The target is a helix-turn-helix protein from Flavobacterium.

Target sequence: MTNQQLNVGAILTNYIEAKRIRRAALARKMGILLQSLLSYQKKASLQTDKLWELSHALEHNFFADIANQLPTKYTTTINAQAESQQKIADLELEIEKLKIEKEVLMDIVKAKL

Starting antibody Fv, with VH and VL each numbered sequentially: VH: QVQLVQSGAEVKKPGASVKVSCKASGYTFTDYFIQWVRQAPGQGLEWMGEIQPSNGFTEYTENFKDRVTMTRDTSTSTVYMELSSLRSEDTAVYYCARLEFNLYTYEYLDVWGQGTLVTVSS VL: DIQMTQSPSSLSASVGDRVTITCGASENINIYLNWYQQKPGKAPKLLIYGADNLEDGVPSRFSGSGSGTDFTLTISSLQPEDFATYYCQNELDSYFTFGQGTKVEIK

Structure prediction before any mutation:
Amino acid sequence: MTNQQLNVGAILTNYIEAKRIRRAALARKMGILLQSLLSYQKKASLQTDKLWELSHALEHNFFADIANQLPTKYTTTINAQAESQQKIADLELEIEKLKIEKEVLMDIVKAKL
Amino acid sequence: QVQLVQSGAEVKKPGASVKVSCKASGYTFTDYFIQWVRQAPGQGLEWMGEIQPSNGFTEYTENFKDRVTMTRDTSTSTVYMELSSLRSEDTAVYYCARLEFNLYTYEYLDVWGQGTLVTVSS
Amino acid sequence: DIQMTQSPSSLSASVGDRVTITCGASENINIYLNWYQQKPGKAPKLLIYGADNLEDGVPSRFSGSGSGTDFTLTISSLQPEDFATYYCQNELDSYFTFGQGTKVEIK
């Protein structure tokens, strides 16, 4: 069941507006007509080479913006999420250990009253 | 020092073409756009279009897009503007100017050529 | 297509006068307006960019203000070298539109 359609033009437009990017200057930096840039902002889809050029011109990873809309359970070729989850699990174990140590120390302090 | 030096004045007949040169010096030619602006006698400034020297990309106003061609030669740091099908109304001083631009701030013409008078007389 | 309208078209003033020139835009151009000075037989010279930023080497008697559609260039104490024609210019879009100019003459 699909509830949302990808809208690359909206992602691009929101970024341009949030960062107050001068569209004419962006078009110049990319070597394209301003009308071409304006048309990209209106389209729900965009060729990946154009999105690549936009990402470089703005030093912003638009591919990550798209990827972050996908469910986190989807696999990737490089499993960076599994590495992050393992580190979170390790940190959660350390937090639990520190909580127990704190409780023991607090009991010791209370016993001295 | 940053300079734009243009070719000399020209006299043309209606229907001919003119090609004005603009040689840049004192900066990295391929880092800046060059724009062309003309001024008829006793009149204001009229923007014609621009060229990116690094790749030859151009943009022209609607009024000129069918008659103007801008080119560059990176080996000589020179931009050319050619206007075809000349009319008496094209009599003007033609300026090249360097565009300073930034993604986040301002855009303006910081260095101008000395101007080239093109006279179109019947 | 943003049209730029300057007022007045010409003015006469004496050395030492305060001079004010206005520029109106047909659409909101935020602060994206430049001012240029042109002396007879010479190319234009940038004075002010982004409504109120003074270009390096331009005397402090020049100042700009405004945003949206209404902009002002002020010369606080007119000098002999300031008699020239002044142009505002829209920098919002990829193409630049200029005002028709304001000629400042000796009274």

All structures here are computed, and every statement about binding is a prediction drawn from them, not a measurement.

## Candidate 1: VH F33K and E59F

In the starting design, our current lead, VH F33 in CDR-H1 packs against target R28, and VH E59 in CDR-H2 rests against target L33. Introduced together, F33K and E59F are a predicted setback for binding.

The candidate yields no reliable pose, so its new contacts are unknown. A lysine beside R28 would bring like charges together, although the bulkier ring at VH 59 could also be responsible.

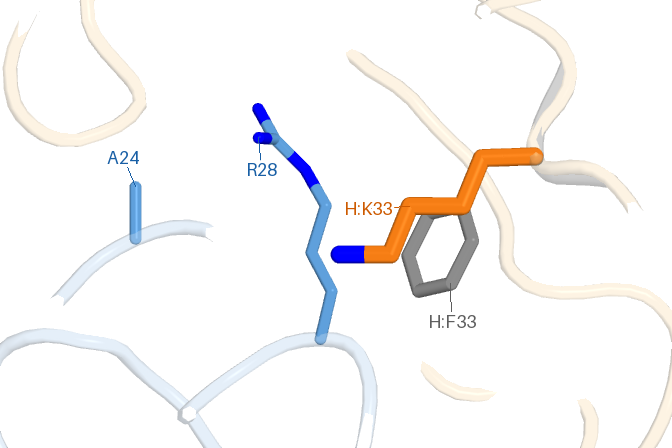
VH F33K, overlaid on the lead's pose near target A24 and R28, with the old side chain gray, the new one orange and target residues blue. Each close-up shows one of several predicted models, with close polar atoms joined by dashes; the description keeps to bonds found in a majority of the models.

## Candidate 2: VH E50Y and L103V

VH E50 in CDR-H2 forms a salt bridge with target R28. VH L103 in CDR-H3 makes a backbone-to-backbone hydrogen bond with target R22 and lies against A25, L26 and K29. With E50Y and L103V, modelled binding is weaker than that of the current lead.

No dependable complex emerges. Tyrosine cannot supply the charge for the salt bridge, and the shorter valine may fail to reach the target helix. Either loss could explain the result.

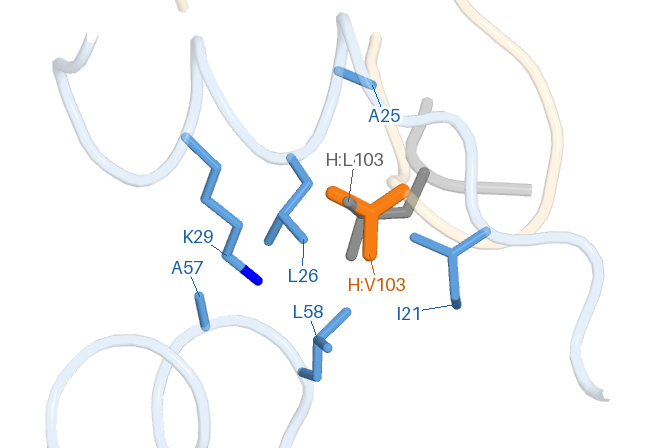
VH L103V with target I21, A25, L26, K29, A57 and L58.

## Candidate 3: VH T105R, VL E91D and L92D

These positions surround R22, in a target loop. VH T105 hydrogen-bonds to it through the backbone, VL E91 in CDR-L3 adds a backbone hydrogen bond and a salt bridge, and VL L92 only grazes R22 and A24. With T105R, E91D and L92D in place, predicted binding falls.

The binder's placement is uncertain. An arginine at VH 105 might repel R22, but simultaneous changes keep us from blaming any one substitution.

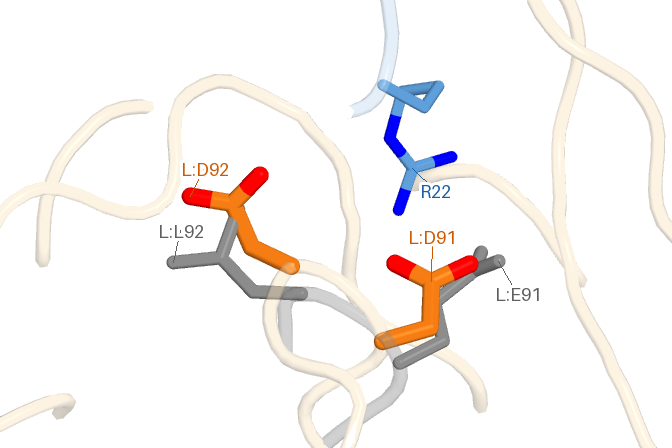
VL E91D and L92D beside target R22.

## Candidate 4: VH F33Y

This substitution adds a hydroxyl to the ring that packs against target R28. On its own, F33Y is a neutral change for computed binding, so the starting design remains the lead.

The tyrosine keeps the packing and gains a hydrogen bond to the R28 backbone. An added hydrogen bond need not pay off, perhaps because the polar groups must give up water to form it.

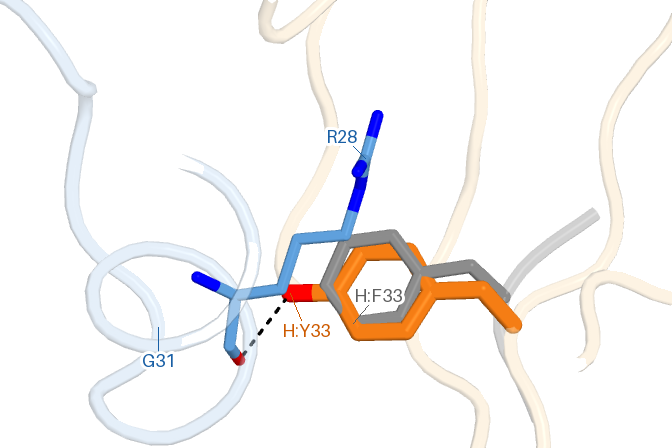
VH F33Y with target R28 and G31.

## Candidate 5: VH Y104W

VH Y104 in CDR-H3 leans on I21, a hydrophobic residue in a target loop. The Y104W variant is predicted to bind more weakly than the current lead.

It has no well-defined pose. Since this is the only substitution, the loss belongs to position 104. Tryptophan is still aromatic, but its larger ring system may fit poorly, or the tyrosine hydroxyl may matter.

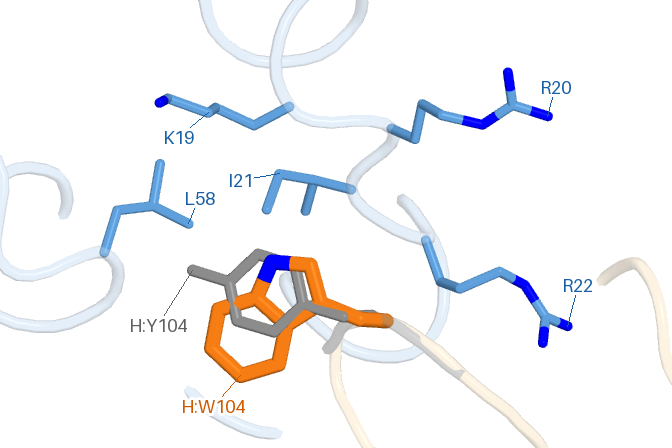
VH Y104W among target K19, R20, I21, R22 and L58.

## Candidate 6: VH Q52N and E107M

VH Q52 in CDR-H2 just brushes target R28 and G31. VH E107 in CDR-H3 forms salt bridges with target R22 and R28, packs on A25 and hydrogen-bonds to its backbone. With Q52N and E107M in place, predicted binding rises, and both are carried forward in the new lead.

VH M107 packs against target A24 and A25, while VH N52 hardly contacts R28. Elsewhere, VL F96 settles against R28 and VH F57 loses touch with target L33. A flexible, nonpolar methionine may suit the alanine patch better than a charge does, especially as both arginines have other acidic partners available. Neither substitution is tested alone, so the credit belongs to the pair.

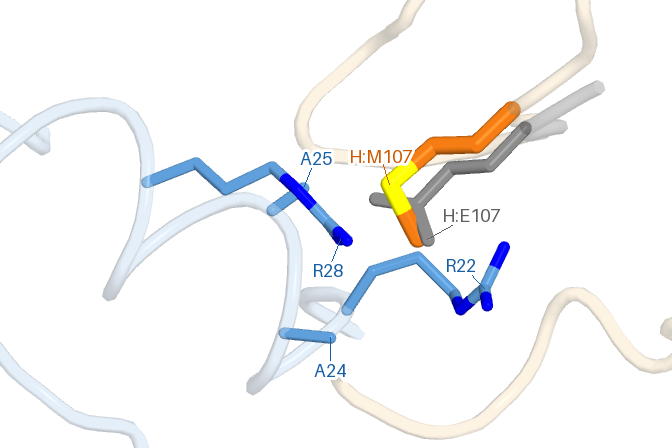
VH E107M with target R22, A24, A25 and R28.

## Candidate 7: VH L103F and Y104D, VL F96Q

VH L103 lies against the target helix around L26, VH Y104 covers target I21, and VL F96 in CDR-L3 now packs on R28. Together, L103F, Y104D and F96Q are a large setback for modelled binding.

The complex cannot be placed with confidence. Phenylalanine may crowd the leucine's site, while aspartate and glutamine put polar groups where aromatic rings provided packing.

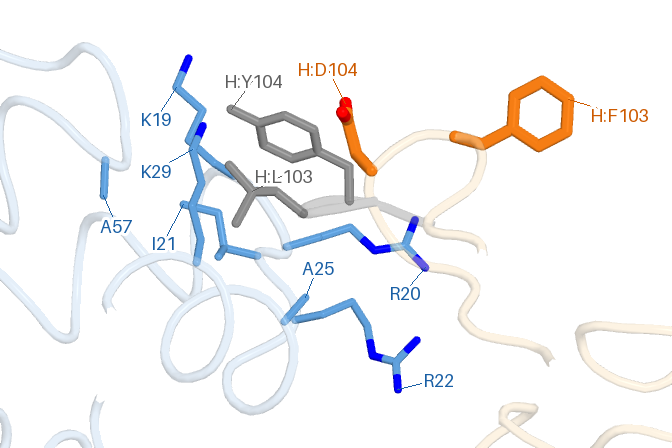
VH L103F and Y104D, overlaid on the lead's pose near target I21, R22, A25 and K29.

## Candidate 8: VH E50D, VL D93F

VH E50 holds its salt bridge to target R28, and VL D93 in CDR-L3 skims target A24, R28 and L34. For the E50D and D93F variant, computed binding is far weaker than that of the current lead.

No trustworthy pose is available. Aspartate keeps the charge at VH 50 but may be too short to reach R28. The ring at VL 93 also adds bulk and removes a nearby negative charge, so the cause remains open.

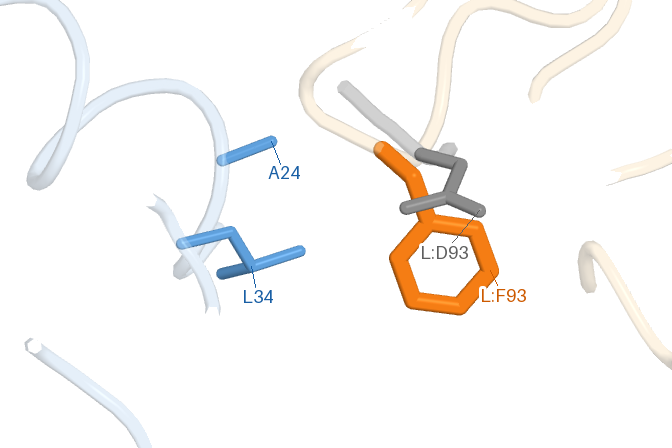
VL D93F near target A24 and L34.

## Candidate 9: VH E50Y

Here the glutamate paired with target R28 is replaced with no accompanying change. With E50Y in place, predicted binding falls sharply.

Again the pose is unresolved, but this time the effect is isolated. Tyrosine removes the charge and adds bulk. Taken with candidates 2 and 8, this suggests that VH 50 needs both the charge and the reach of glutamate.

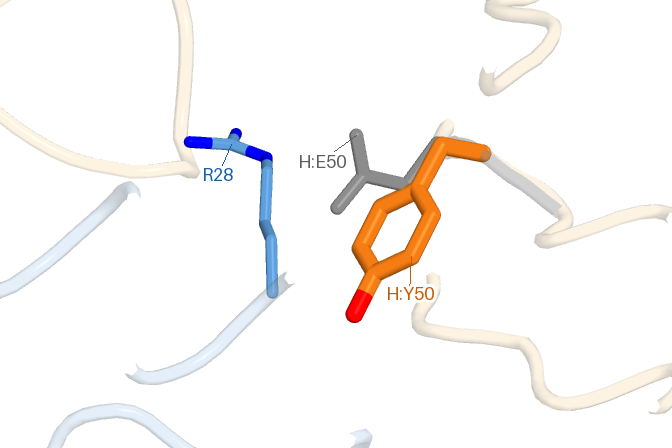
VH E50Y, overlaid on the lead's pose beside target R28.

## Candidate 10: VH N52F and F57Y

In CDR-H2, VH N52 makes only glancing contact with target R28, and VH F57 packs on the target loop at G31 and I32. Introduced into the lead, N52F and F57Y are a setback for expected binding.

With no firm pose, we can only speculate. There may be too little room for a ring at VH 52, or a hydroxyl at VH 57 may suit the nonpolar loop poorly.

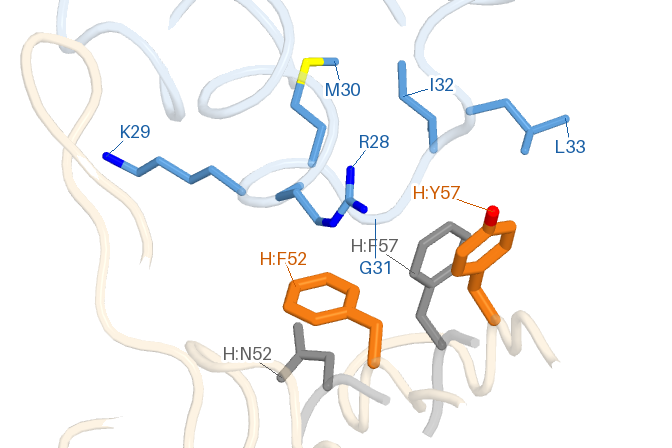
VH N52F and F57Y along target residues R28 through L33.

## Candidate 11: VH F33L

This substitution exchanges the ring against target R28 for a smaller, branched aliphatic side chain. The F33L variant's predicted binding is far stronger than that of the current lead, which it replaces.

The leucine still packs on R28, and the larger changes occur around it. VH N52 now hydrogen-bonds to the R28 backbone and packs on target G31, while VH N55 hydrogen-bonds to the backbone of target M30. VH E59 loses contact with target L33, and VH L99 with R28. The smaller side chain probably lets CDR-H2 settle closer to the target backbone.

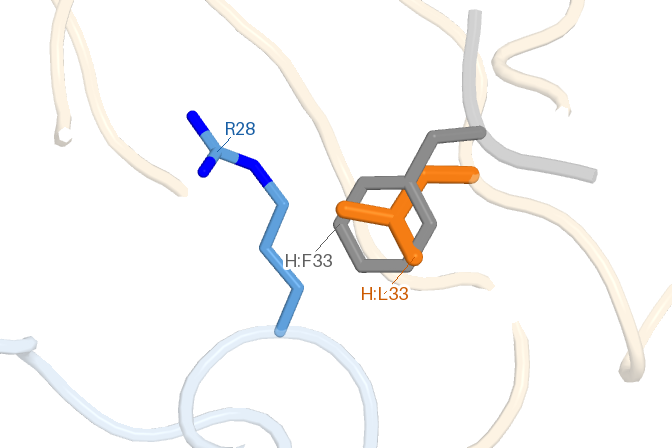
VH F33L against target R28.

## Candidate 12: VH L33Y, VL D93P

VH L33 packs on target R28. In this lead, VL D93 makes a backbone hydrogen bond to R28 and rests on target L34. With L33Y and D93P in place, modelled binding drops steeply.

No convincing pose results. Tyrosine earlier performed like phenylalanine at VH 33, so restoring a ring plausibly undoes leucine's gain. Proline could also distort the CDR-L3 backbone where it meets R28.

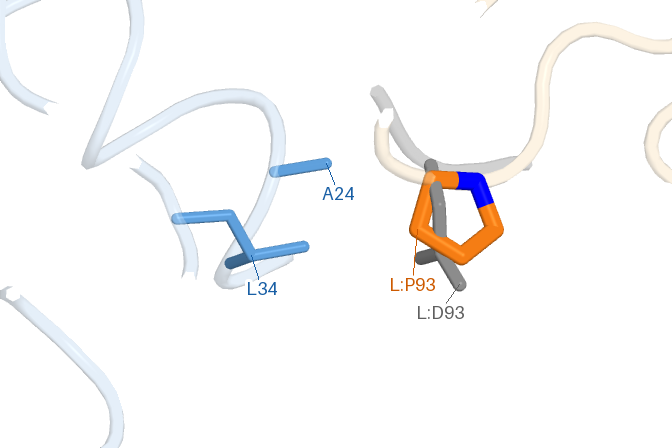
VL D93P, overlaid on the lead's pose near target A24 and L34.

## Candidate 13: VH L103A and Y106V, VL F96Y

VH L103 bonds to the target R22 backbone and packs on L26 and K29. VH Y106 scarcely reaches R22, and VL F96 lies against R28. The combination of L103A, Y106V and F96Y is a major predicted setback for binding.

The binding geometry is undetermined. Alanine would strip away most of the leucine's packing, which fits the losses seen with valine and phenylalanine there, although each of those candidates also carries other substitutions.

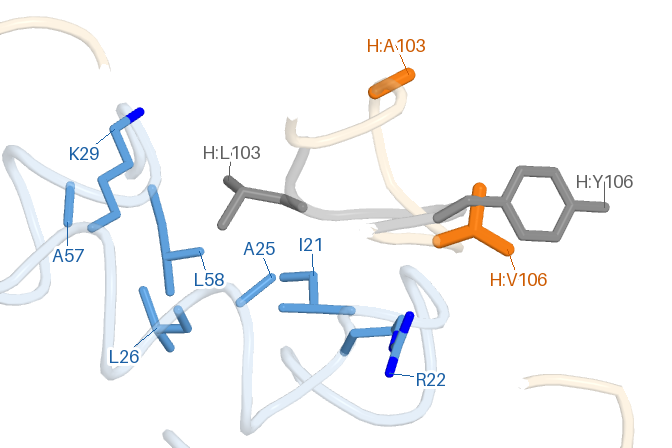
VH L103A and Y106V, overlaid on the lead's pose near target R22, A25, L26 and K29.

## Candidate 14: VH F101V and Y104V, VL L92R

VH F101 in CDR-H3 packs on target A25 and K29, VH Y104 covers I21, and VL L92 now makes a backbone hydrogen bond to R22. The variant carrying F101V, Y104V and L92R is expected to bind far more weakly than the current lead.

It gives no credible pose. The valines probably leave gaps where the rings sat, and the new arginine may repel target R22.

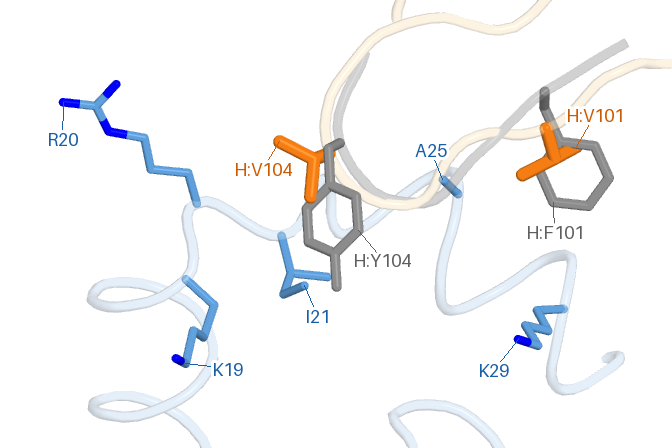
VH F101V and Y104V with target K19, R20, I21, A25 and K29.

## Candidate 15: VH F57L, VL E91D and S94E

VH F57 spans target G31, I32 and L33. VL E91 holds R22 through a salt bridge and a backbone hydrogen bond, and VL S94 in CDR-L3 bonds to R28 through its backbone. With F57L, E91D and S94E in place, computed binding rises, and all three enter the lead.

VH L57 keeps the packing on target I32 and L33, and VL D91 and E94 preserve their predecessors' interactions. VH F101 gains contact with R28. VH E50 loses its packing on R28 but keeps the salt bridge, and VH N52 gives up its R28 hydrogen bond and G31 contact.

These shifts do not clearly explain the gain, though extra negative charge near R28 may help. E91D is evidently tolerated here, which casts suspicion on its companions in candidate 3.

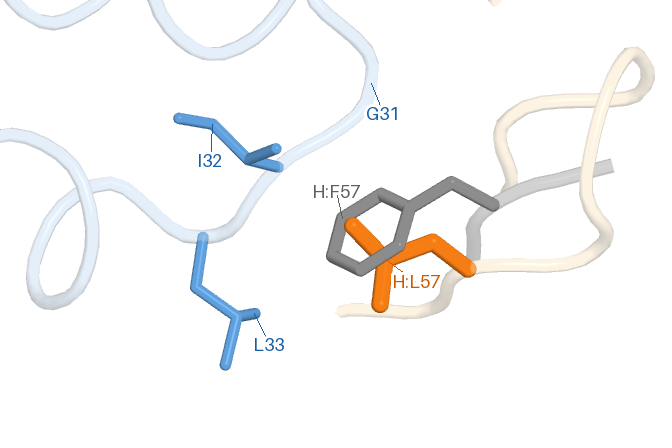
VH F57L beside target G31, I32 and L33.

## What the predictions favor

Candidate 15 is the best design overall, carrying VH F33L, Q52N, F57L and E107M with VL E91D and S94E. It is predicted to bind far better than the starting design, with moderate confidence in the modelled interface.

Final sequence: VH: QVQLVQSGAEVKKPGASVKVSCKASGYTFTDYLIQWVRQAPGQGLEWMGEINPSNGLTEYTENFKDRVTMTRDTSTSTVYMELSSLRSEDTAVYYCARLEFNLYTYMYLDVWGQGTLVTVSS VL: DIQMTQSPSSLSASVGDRVTITCGASENINIYLNWYQQKPGKAPKLLIYGADNLEDGVPSRFSGSGSGTDFTLTISSLQPEDFATYYCQNDLDEYFTFGQGTKVEIK

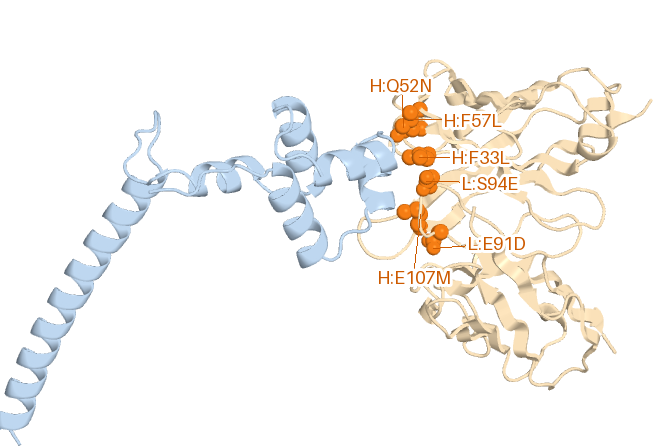
The final complex, with the target pale blue, the binder pale orange and side chains that differ from the start as orange spheres.

Target R22 and R28 anchor the interface, and the predictions favor an acidic partner for each: glutamate at VH 50 for R28, and aspartate or glutamate at VL 91 for R22. Backbone hydrogen bonds reinforce them, from VH 103, VH 105 and VL 91 to R22, and from VL 93 and 94 to R28.

Around these anchors, the models prefer nonpolar side chains of the right size. Leucine at VH 33 is the clearest single gain. VH F101, L103 and M107 cover the helix around target A25, VH Y104 covers I21, VH L57 meets I32 and L33, and VL F96 packs on R28.

The clearest things to avoid are a ring at VH 33, tyrosine at VH 50 and tryptophan at VH 104. Combined substitutions also argue, less firmly, against positive charges near the target arginines, resizing VH L103, and replacing the CDR-H3 rings with small or charged residues.